# Designing a minibinder against ThiS

The target is the thiamine biosynthesis protein ThiS from Alphaproteobacteria.

Target sequence: MEKNFFTINGKQFQIDTKKENFLDELIKNYLKHKNIKVAVAVNYELIQKSKWKSKKILKGDEIEIVQPFFGG

Starting minibinder sequence: MRERLERLLEGVKNGDLEAMAEMVDIIFEHIINLDPEKLSPSKLRSLTRSFIALVRMVEAAKAAGSLEGLDFEEFSRNFDIVVDLLEEAESQ

Here is the predicted structure of the unmutated complex.
């Protein structure tokens, strides 16, 4: 019952309980630090890029990261 | 925007996977430039859910290599929701 997870595109990731988990760092790690333009939603709410550094991710949050198909 | 997307939607109806991906990429550009204050919170959630649904349908079609498994009515419904709400937001 001690599941401290959030999801990105349906995959589970463990919350780091020793630090605050900000959306911008989670996105960078998911993209393996590639410079890819993405749209991001948390719990089906679009989060503007300017807000990624201040958006805290909590256990149970569902993150969707969308890339363009033709590389834009 | 709608006229170009409607032409691509006809391509989707006829099995054109590249048209499907292209139309979702056009929508993507509108999504990243969206001012979320132009829509109520409930409309923003509806837009977001439908956009993600479109993306996932493109991903599934690309993995399958064809549109044979596509529920076109579901795709068209989500397309209409997204385009209607984007037009509402951009008209303000």

Every structure and binding effect described here is a computational prediction rather than a measurement.

Round 1. With Asp25→Phe in place, predicted binding is about the same as for the starting design, which remains the current lead. In binder helix 2, Asp25 rests against target Pro68 and Phe69 and hydrogen-bonds to the backbone of Phe69 and Phe70. Phenylalanine only packs against Phe70. New contacts elsewhere may compensate: binder Arg45 meets target Glu45, and binder Thr48 hydrogen-bonds to the backbone of target Leu46.

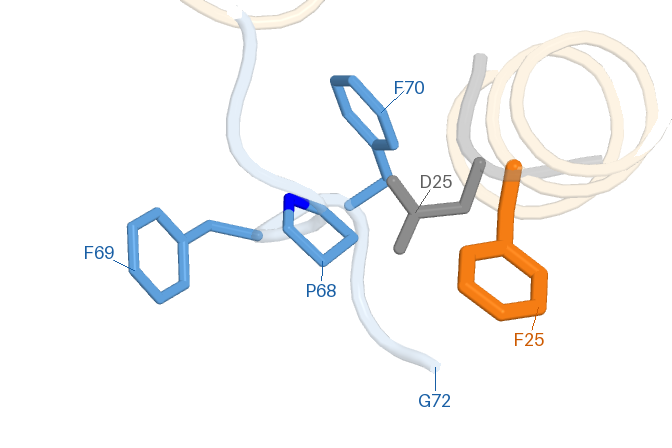
Asp25→Phe near target Pro68, Phe69 and Phe70, with the old side chain gray, the new one orange and target residues blue. Each close-up shows one of several predicted models, with close polar atoms joined by dashes; the text counts only contacts that most of the models share.

Round 2. Here, Phe28→Ala is predicted to render the binder far less sticky toward the target. From helix 2, the phenylalanine ring spreads across target Lys37 to Ala39 and Val66 to Pro68. Alanine's methyl group only grazes Val66, probably leaving this largely nonpolar patch uncovered.

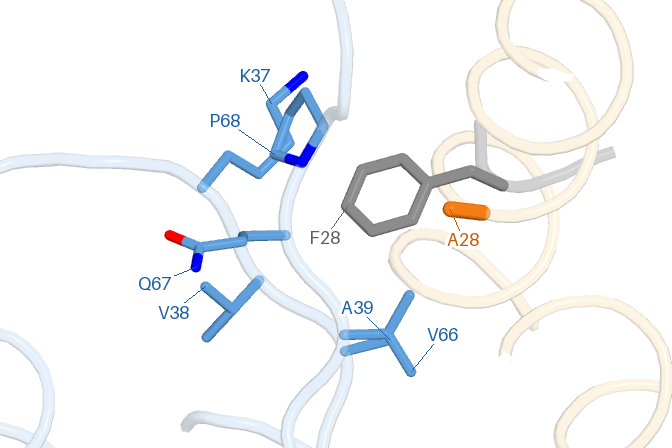
Phe28→Ala beside target Lys37 to Ala39 and Val66 to Pro68.

Round 3. In terms of predicted binding, Asp25→Leu puts the binder on par with the current lead. Leucine cannot make aspartate's hydrogen bonds and merely brushes target Pro68 and Phe69. Binder Arg45 and Thr48 gain the same contacts as in round 1, which may again offset the loss.

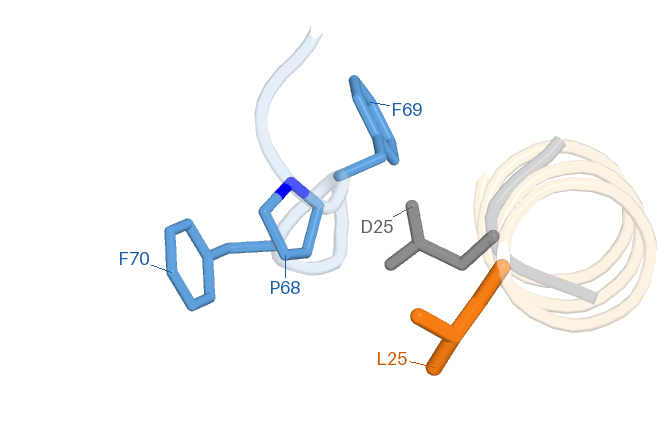
Asp25→Leu beside target Pro68, Phe69 and Phe70.

Round 4. For the binder carrying Ile32→Val/Thr48→Tyr, the modelled association is strongly disfavored relative to the current lead. On helix 2, the shorter valine keeps target Lys37 but loses Ala39. On helix 3, tyrosine meets target Tyr44 and Leu46 as threonine does, while binder Ile52 loses touch with Tyr44. Either lost reach or added bulk could be responsible.

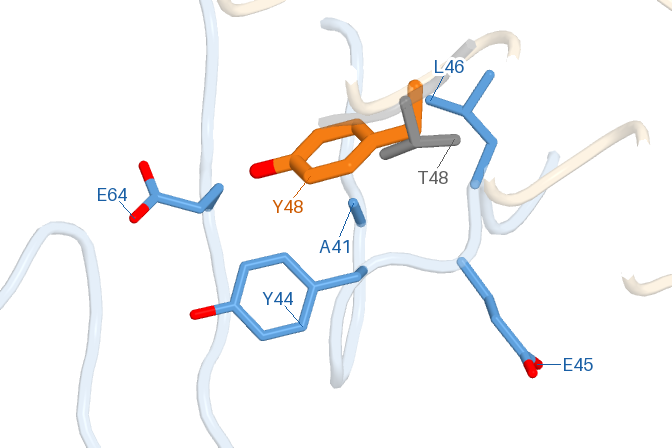
Thr48→Tyr among target Ala41, Tyr44, Leu46 and Glu64.

Round 5. With Thr48→Val in place, computed binding is stronger, and this design becomes the current lead. Valine is about the size of threonine, with a methyl replacing the hydroxyl. It keeps target Tyr44 and, in this model, loses Leu46, so the contacts do not explain the gain. A fully nonpolar side chain may simply suit these hydrophobic surroundings.

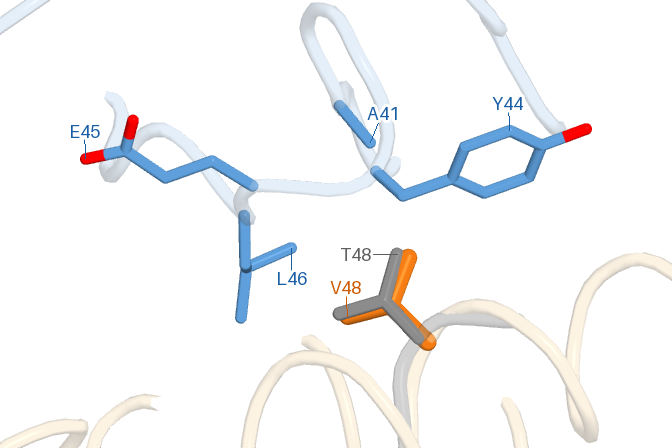
Thr48→Val near target Ala41, Tyr44, Glu45 and Leu46.

Round 6. Leu34→Thr is expected to leave the binder less sticky than the current lead. This loop leucine lightly touches target Leu46 and Gln48, whereas threonine skims only Gln48. Target Tyr44 also loses binder Ile52 and gains binder Arg45. With so little direct contact, leucine may matter more for shaping the loop.

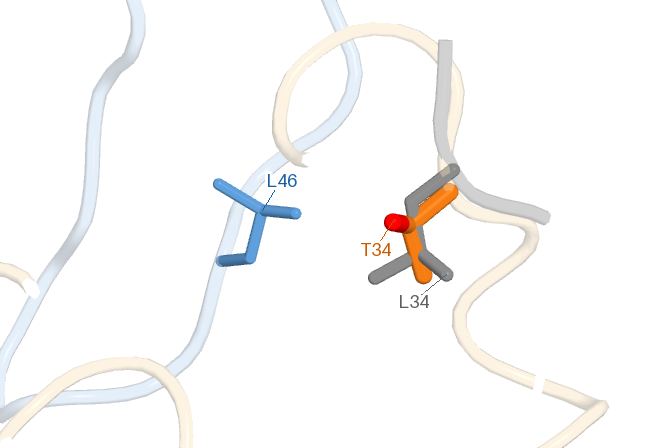
Leu34→Thr next to target Leu46.

Round 7. For binding the target, Asp25→Asn/Ile27→Met is predicted to make the binder inferior to the current lead. Asparagine keeps the hydrogen bond to the backbone of target Phe69 but drops the one to Phe70, which also loses binder Ala21. Neither residue at binder position 27 touches the target consistently, though methionine could alter the binder's own packing.

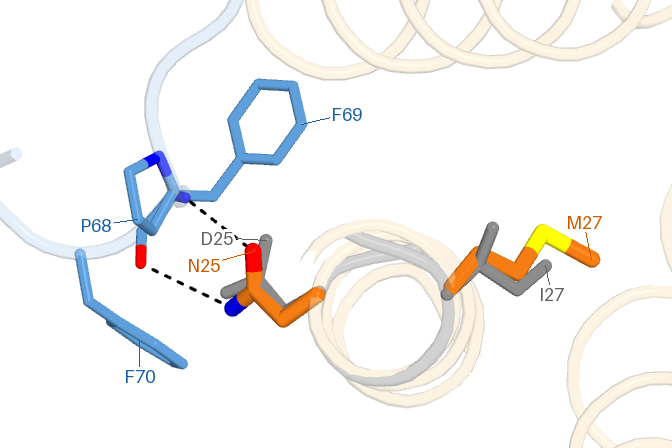
Asp25→Asn/Ile27→Met with target Pro68, Phe69 and Phe70.

Round 8. For the binder carrying Glu18→Met/Phe28→Ala, the computed association is much less favorable than for the current lead. On helix 2, Glu18 lies against target Phe70, while methionine finds no lasting partner. Alanine only skirts target Val66, Gln67 and Pro68. Round 2 suggests that this truncation could account for the drop by itself.

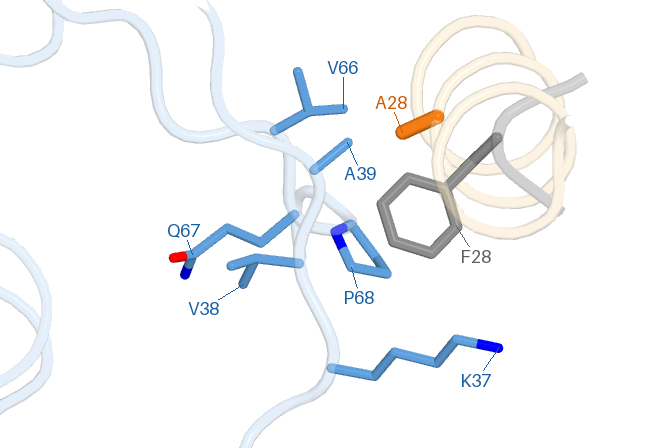
Phe28→Ala facing target Lys37 to Ala39 and Val66 to Pro68.

Round 9. With Ala21→Leu/Glu22→Met in helix 2, predicted binding is weaker than for the current lead. Leucine meets target Phe69 and Phe70 just as alanine does, and methionine turns glutamate's glancing contact with Phe70 into fuller packing. However, binder Val55 loses Phe69, so the extra bulk may disturb how these rings sit.

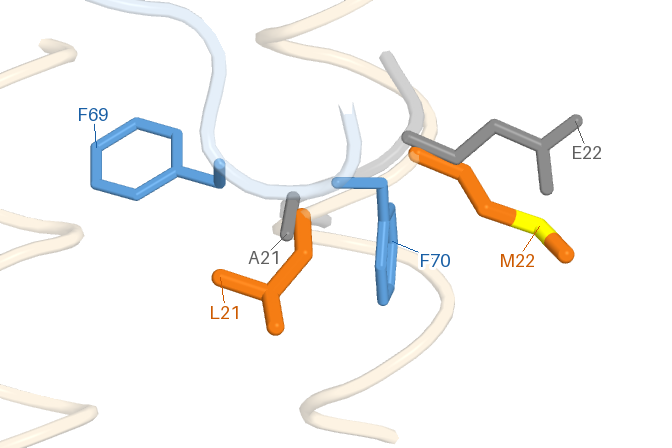
Ala21→Leu/Glu22→Met beside target Phe69 and Phe70.

Round 10. Here, Phe28→Leu/Val58→Thr renders the binder stickier in the prediction, and both edits join Val48 in the current lead. Leucine retains target Ala39 and Val66 to Pro68 but gives up Lys37 and Val38, the latter now covered by binder Ile32. On helix 3, threonine keeps valine's contact with target Phe69, although binder Val55 loses that ring. Leucine may fit its patch more comfortably, but neither edit is tested alone.

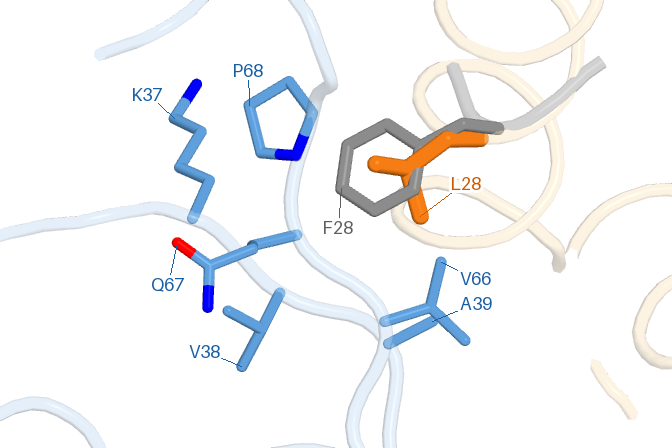
Phe28→Leu beside target Lys37 to Ala39 and Val66 to Pro68.

Round 11. In terms of modelled binding, Asp25→Met/Arg49→Trp makes the binder far inferior to the current lead. Methionine loses all of aspartate's steady contacts, including the hydrogen bonds to target Phe69 and Phe70. On helix 3, tryptophan leans on target Tyr44, as arginine does. The missing bonds are a plausible cause, though the bulky tryptophan may contribute.

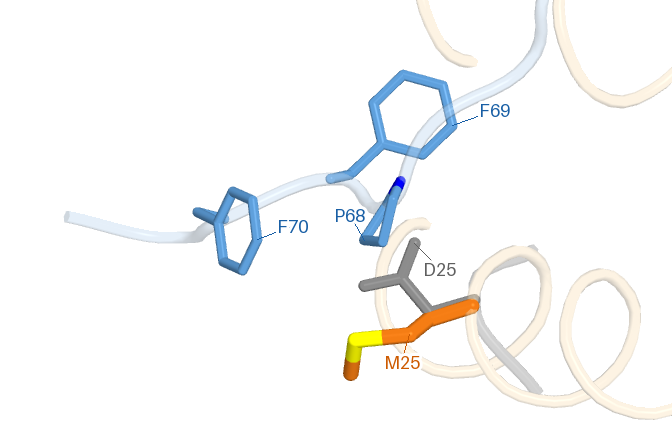
Asp25→Met near target Pro68, Phe69 and Phe70.

Round 12. For the binder carrying Arg45→Tyr/Thr58→Trp, association is predicted to be disfavored relative to the current lead. On helix 3, tyrosine trades arginine's hydrogen bond to the backbone of target Asn43 for packing against Tyr44. Tryptophan still meets target Phe69, but binder Val24 and Glu59 no longer do. The lost bond, crowding around that ring, or both may be at work.

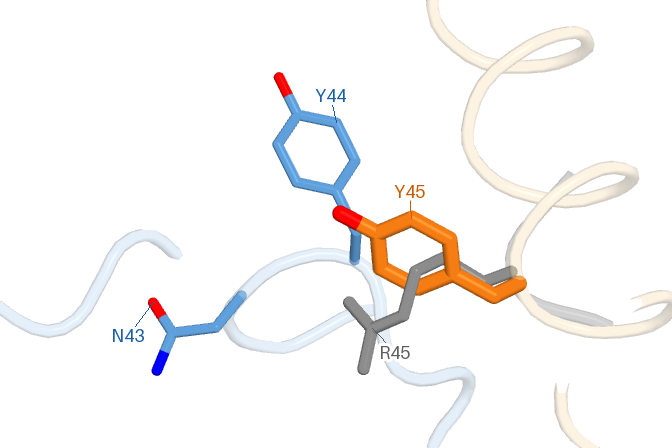
Arg45→Tyr beside target Asn43 and Tyr44.

Round 13. With Arg49→Met in place, expected binding is about the same, and the current lead stays. Both side chains lie against target Tyr44, suggesting that this contact relies on arginine's hydrocarbon stretch more than on its charge.

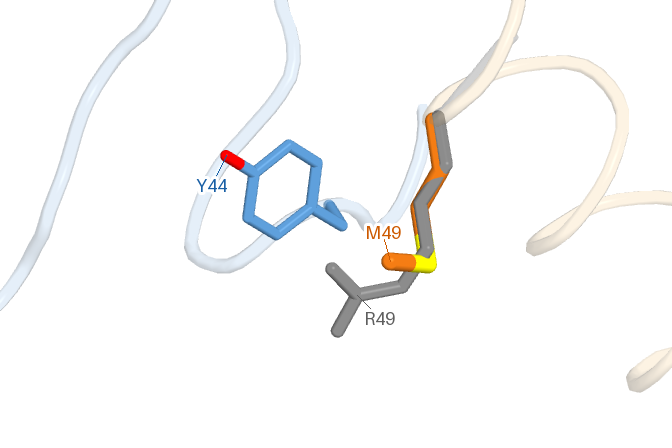
Arg49→Met next to target Tyr44.

Round 14. Pro36→Gln leaves the binder no more or less sticky in the prediction, and is not kept. The loop proline touches target Gln48, and the longer glutamine reaches Leu46 as well. That added contact brings no apparent benefit.

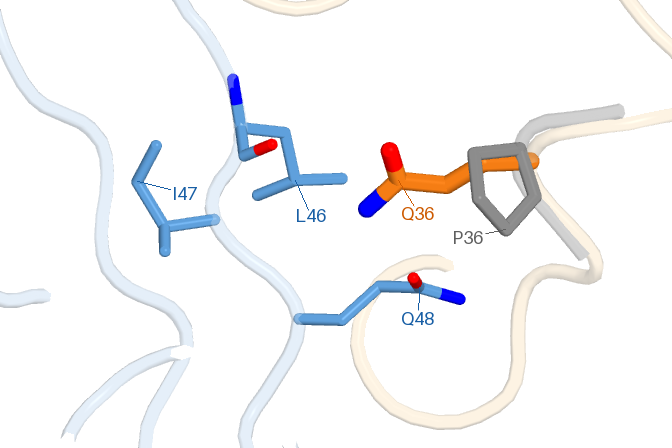
Pro36→Gln alongside target Leu46, Ile47 and Gln48.

Round 15. In terms of computed binding, Asp25→Ile/Arg56→His puts the binder far below the current lead. Isoleucine forfeits the hydrogen bonds to the target backbone and scarcely reaches Phe69. On helix 3, arginine's salt bridge with target Glu64 becomes a hydrogen bond from the shorter, usually neutral histidine. Polar contacts change on both helices, and their effects cannot be separated.

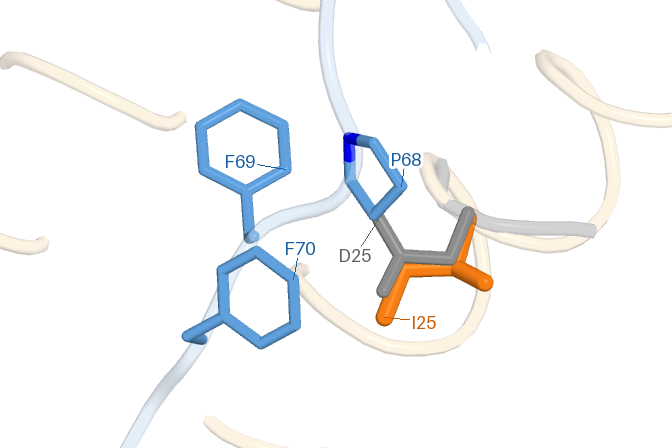
Asp25→Ile near target Pro68, Phe69 and Phe70.

Round 16. For the binder carrying Arg49→Lys, the predicted association is on par with the current lead, so arginine stays. Lysine preserves the positive charge and the long chain against target Tyr44, which binder Arg45 now also touches. As with methionine, a flexible side chain seems sufficient.

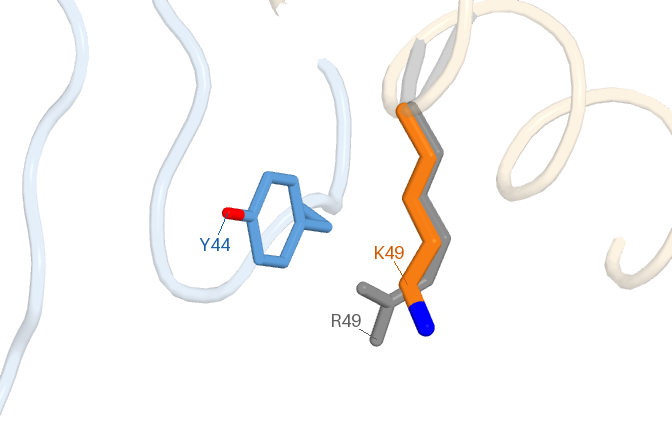
Arg49→Lys beside target Tyr44.

Round 17. With Ile31→Val in place, modelled binding roughly matches that of the current lead, which is retained. This helix 2 position still reaches target Leu46 when one carbon shorter, so either branched, nonpolar residue appears adequate.

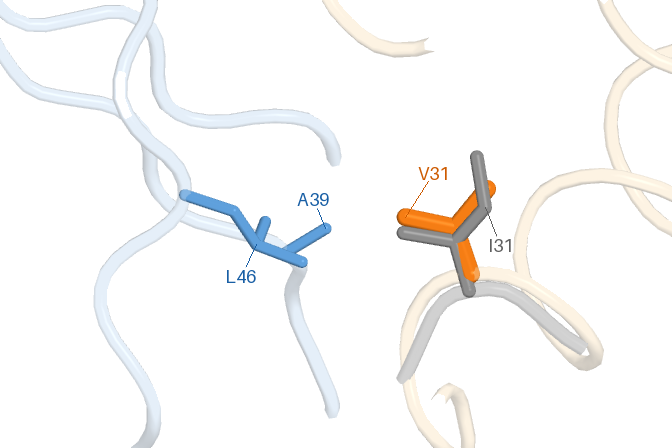
Ile31→Val near target Ala39 and Leu46.

Round 18. Here, Leu28→Trp is predicted to make the binder less sticky than the current lead. Tryptophan adds target Lys37, Val38 and a hydrogen bond to the backbone of Val66, while giving up Gln67. Meanwhile, binder Ile32 loses target Lys37 and Val38, and binder Val48 loses target Leu46. The large ring seems to gain contacts at its neighbors' expense.

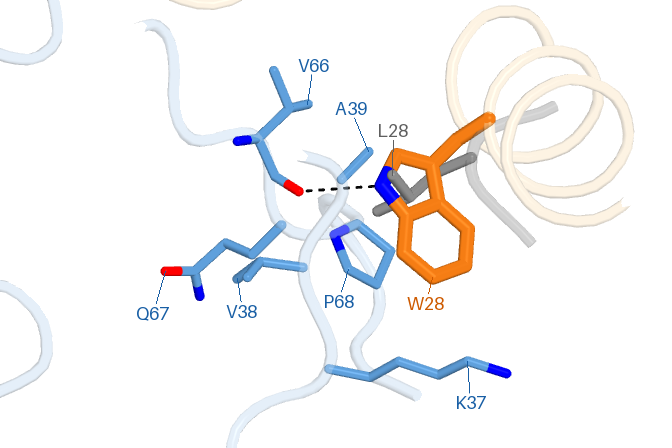
Leu28→Trp facing target Lys37 to Ala39 and Val66 to Pro68.

Round 19. In terms of predicted binding, Val48→Ile leaves the binder level with the current lead, and valine stays. In the current lead, valine touches both target Tyr44 and Leu46, and isoleucine does the same. The site apparently accepts an extra carbon without rewarding it.

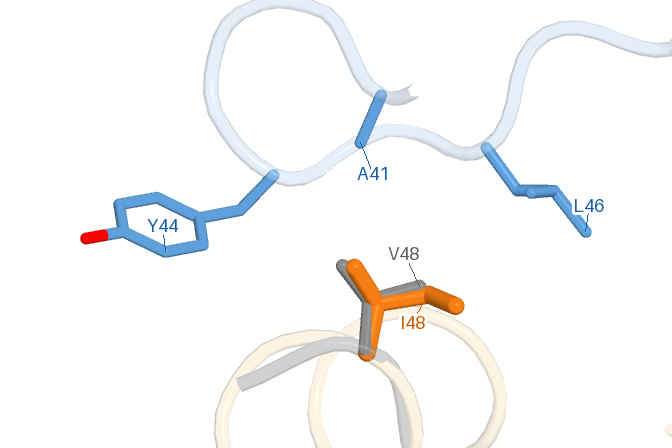
Val48→Ile among target Ala41, Tyr44 and Leu46.

The best design overall comes from round 10 and carries Phe28→Leu/Thr48→Val/Val58→Thr. It is predicted to bind far better than the starting design, and its interface is modelled with confidence.

Final sequence: MRERLERLLEGVKNGDLEAMAEMVDIILEHIINLDPEKLSPSKLRSLVRSFIALVRMTEAAKAAGSLEGLDFEEFSRNFDIVVDLLEEAESQ

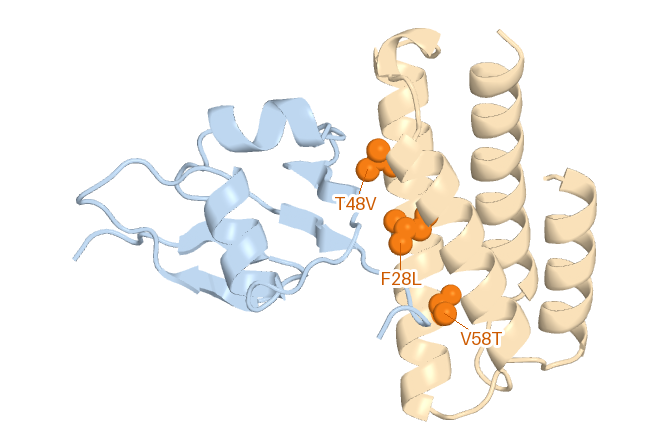
The whole final complex, with the target pale blue, the binder pale orange and side chains that differ from the start as orange spheres.

The predictions favor a binder that covers this target's hydrophobic surface with medium-sized, nonpolar side chains. Binder position 28 needs enough bulk to cover target Ala39 and Val66 to Pro68: leucine serves in the best design, alanine is very costly, and tryptophan appears too large. Binder position 48 favors valine or isoleucine against target Tyr44 and Leu46. Around target Phe69 and Phe70, the best design uses compact residues, including Ala21, Val24 and Thr58, the last introduced together with Leu28.

The favored design also keeps polar contacts: binder Asp25 with the backbone of target Phe69 and Phe70, binder Arg45 with the backbone of target Asn43, and binder Arg56 with target Glu64. Their individual worth is uncertain. Asp25 can give way to phenylalanine or leucine while Thr48 is present, and every setback at these positions involves a second edit.

Elsewhere on the binder, the predictions allow arginine, lysine or methionine at 49, isoleucine or valine at 31, and proline or glutamine at 36. They argue against threonine in place of Leu34 and, more tentatively because the edits come in pairs, against added bulk at 21 or large aromatic rings at 48, 49 and 58.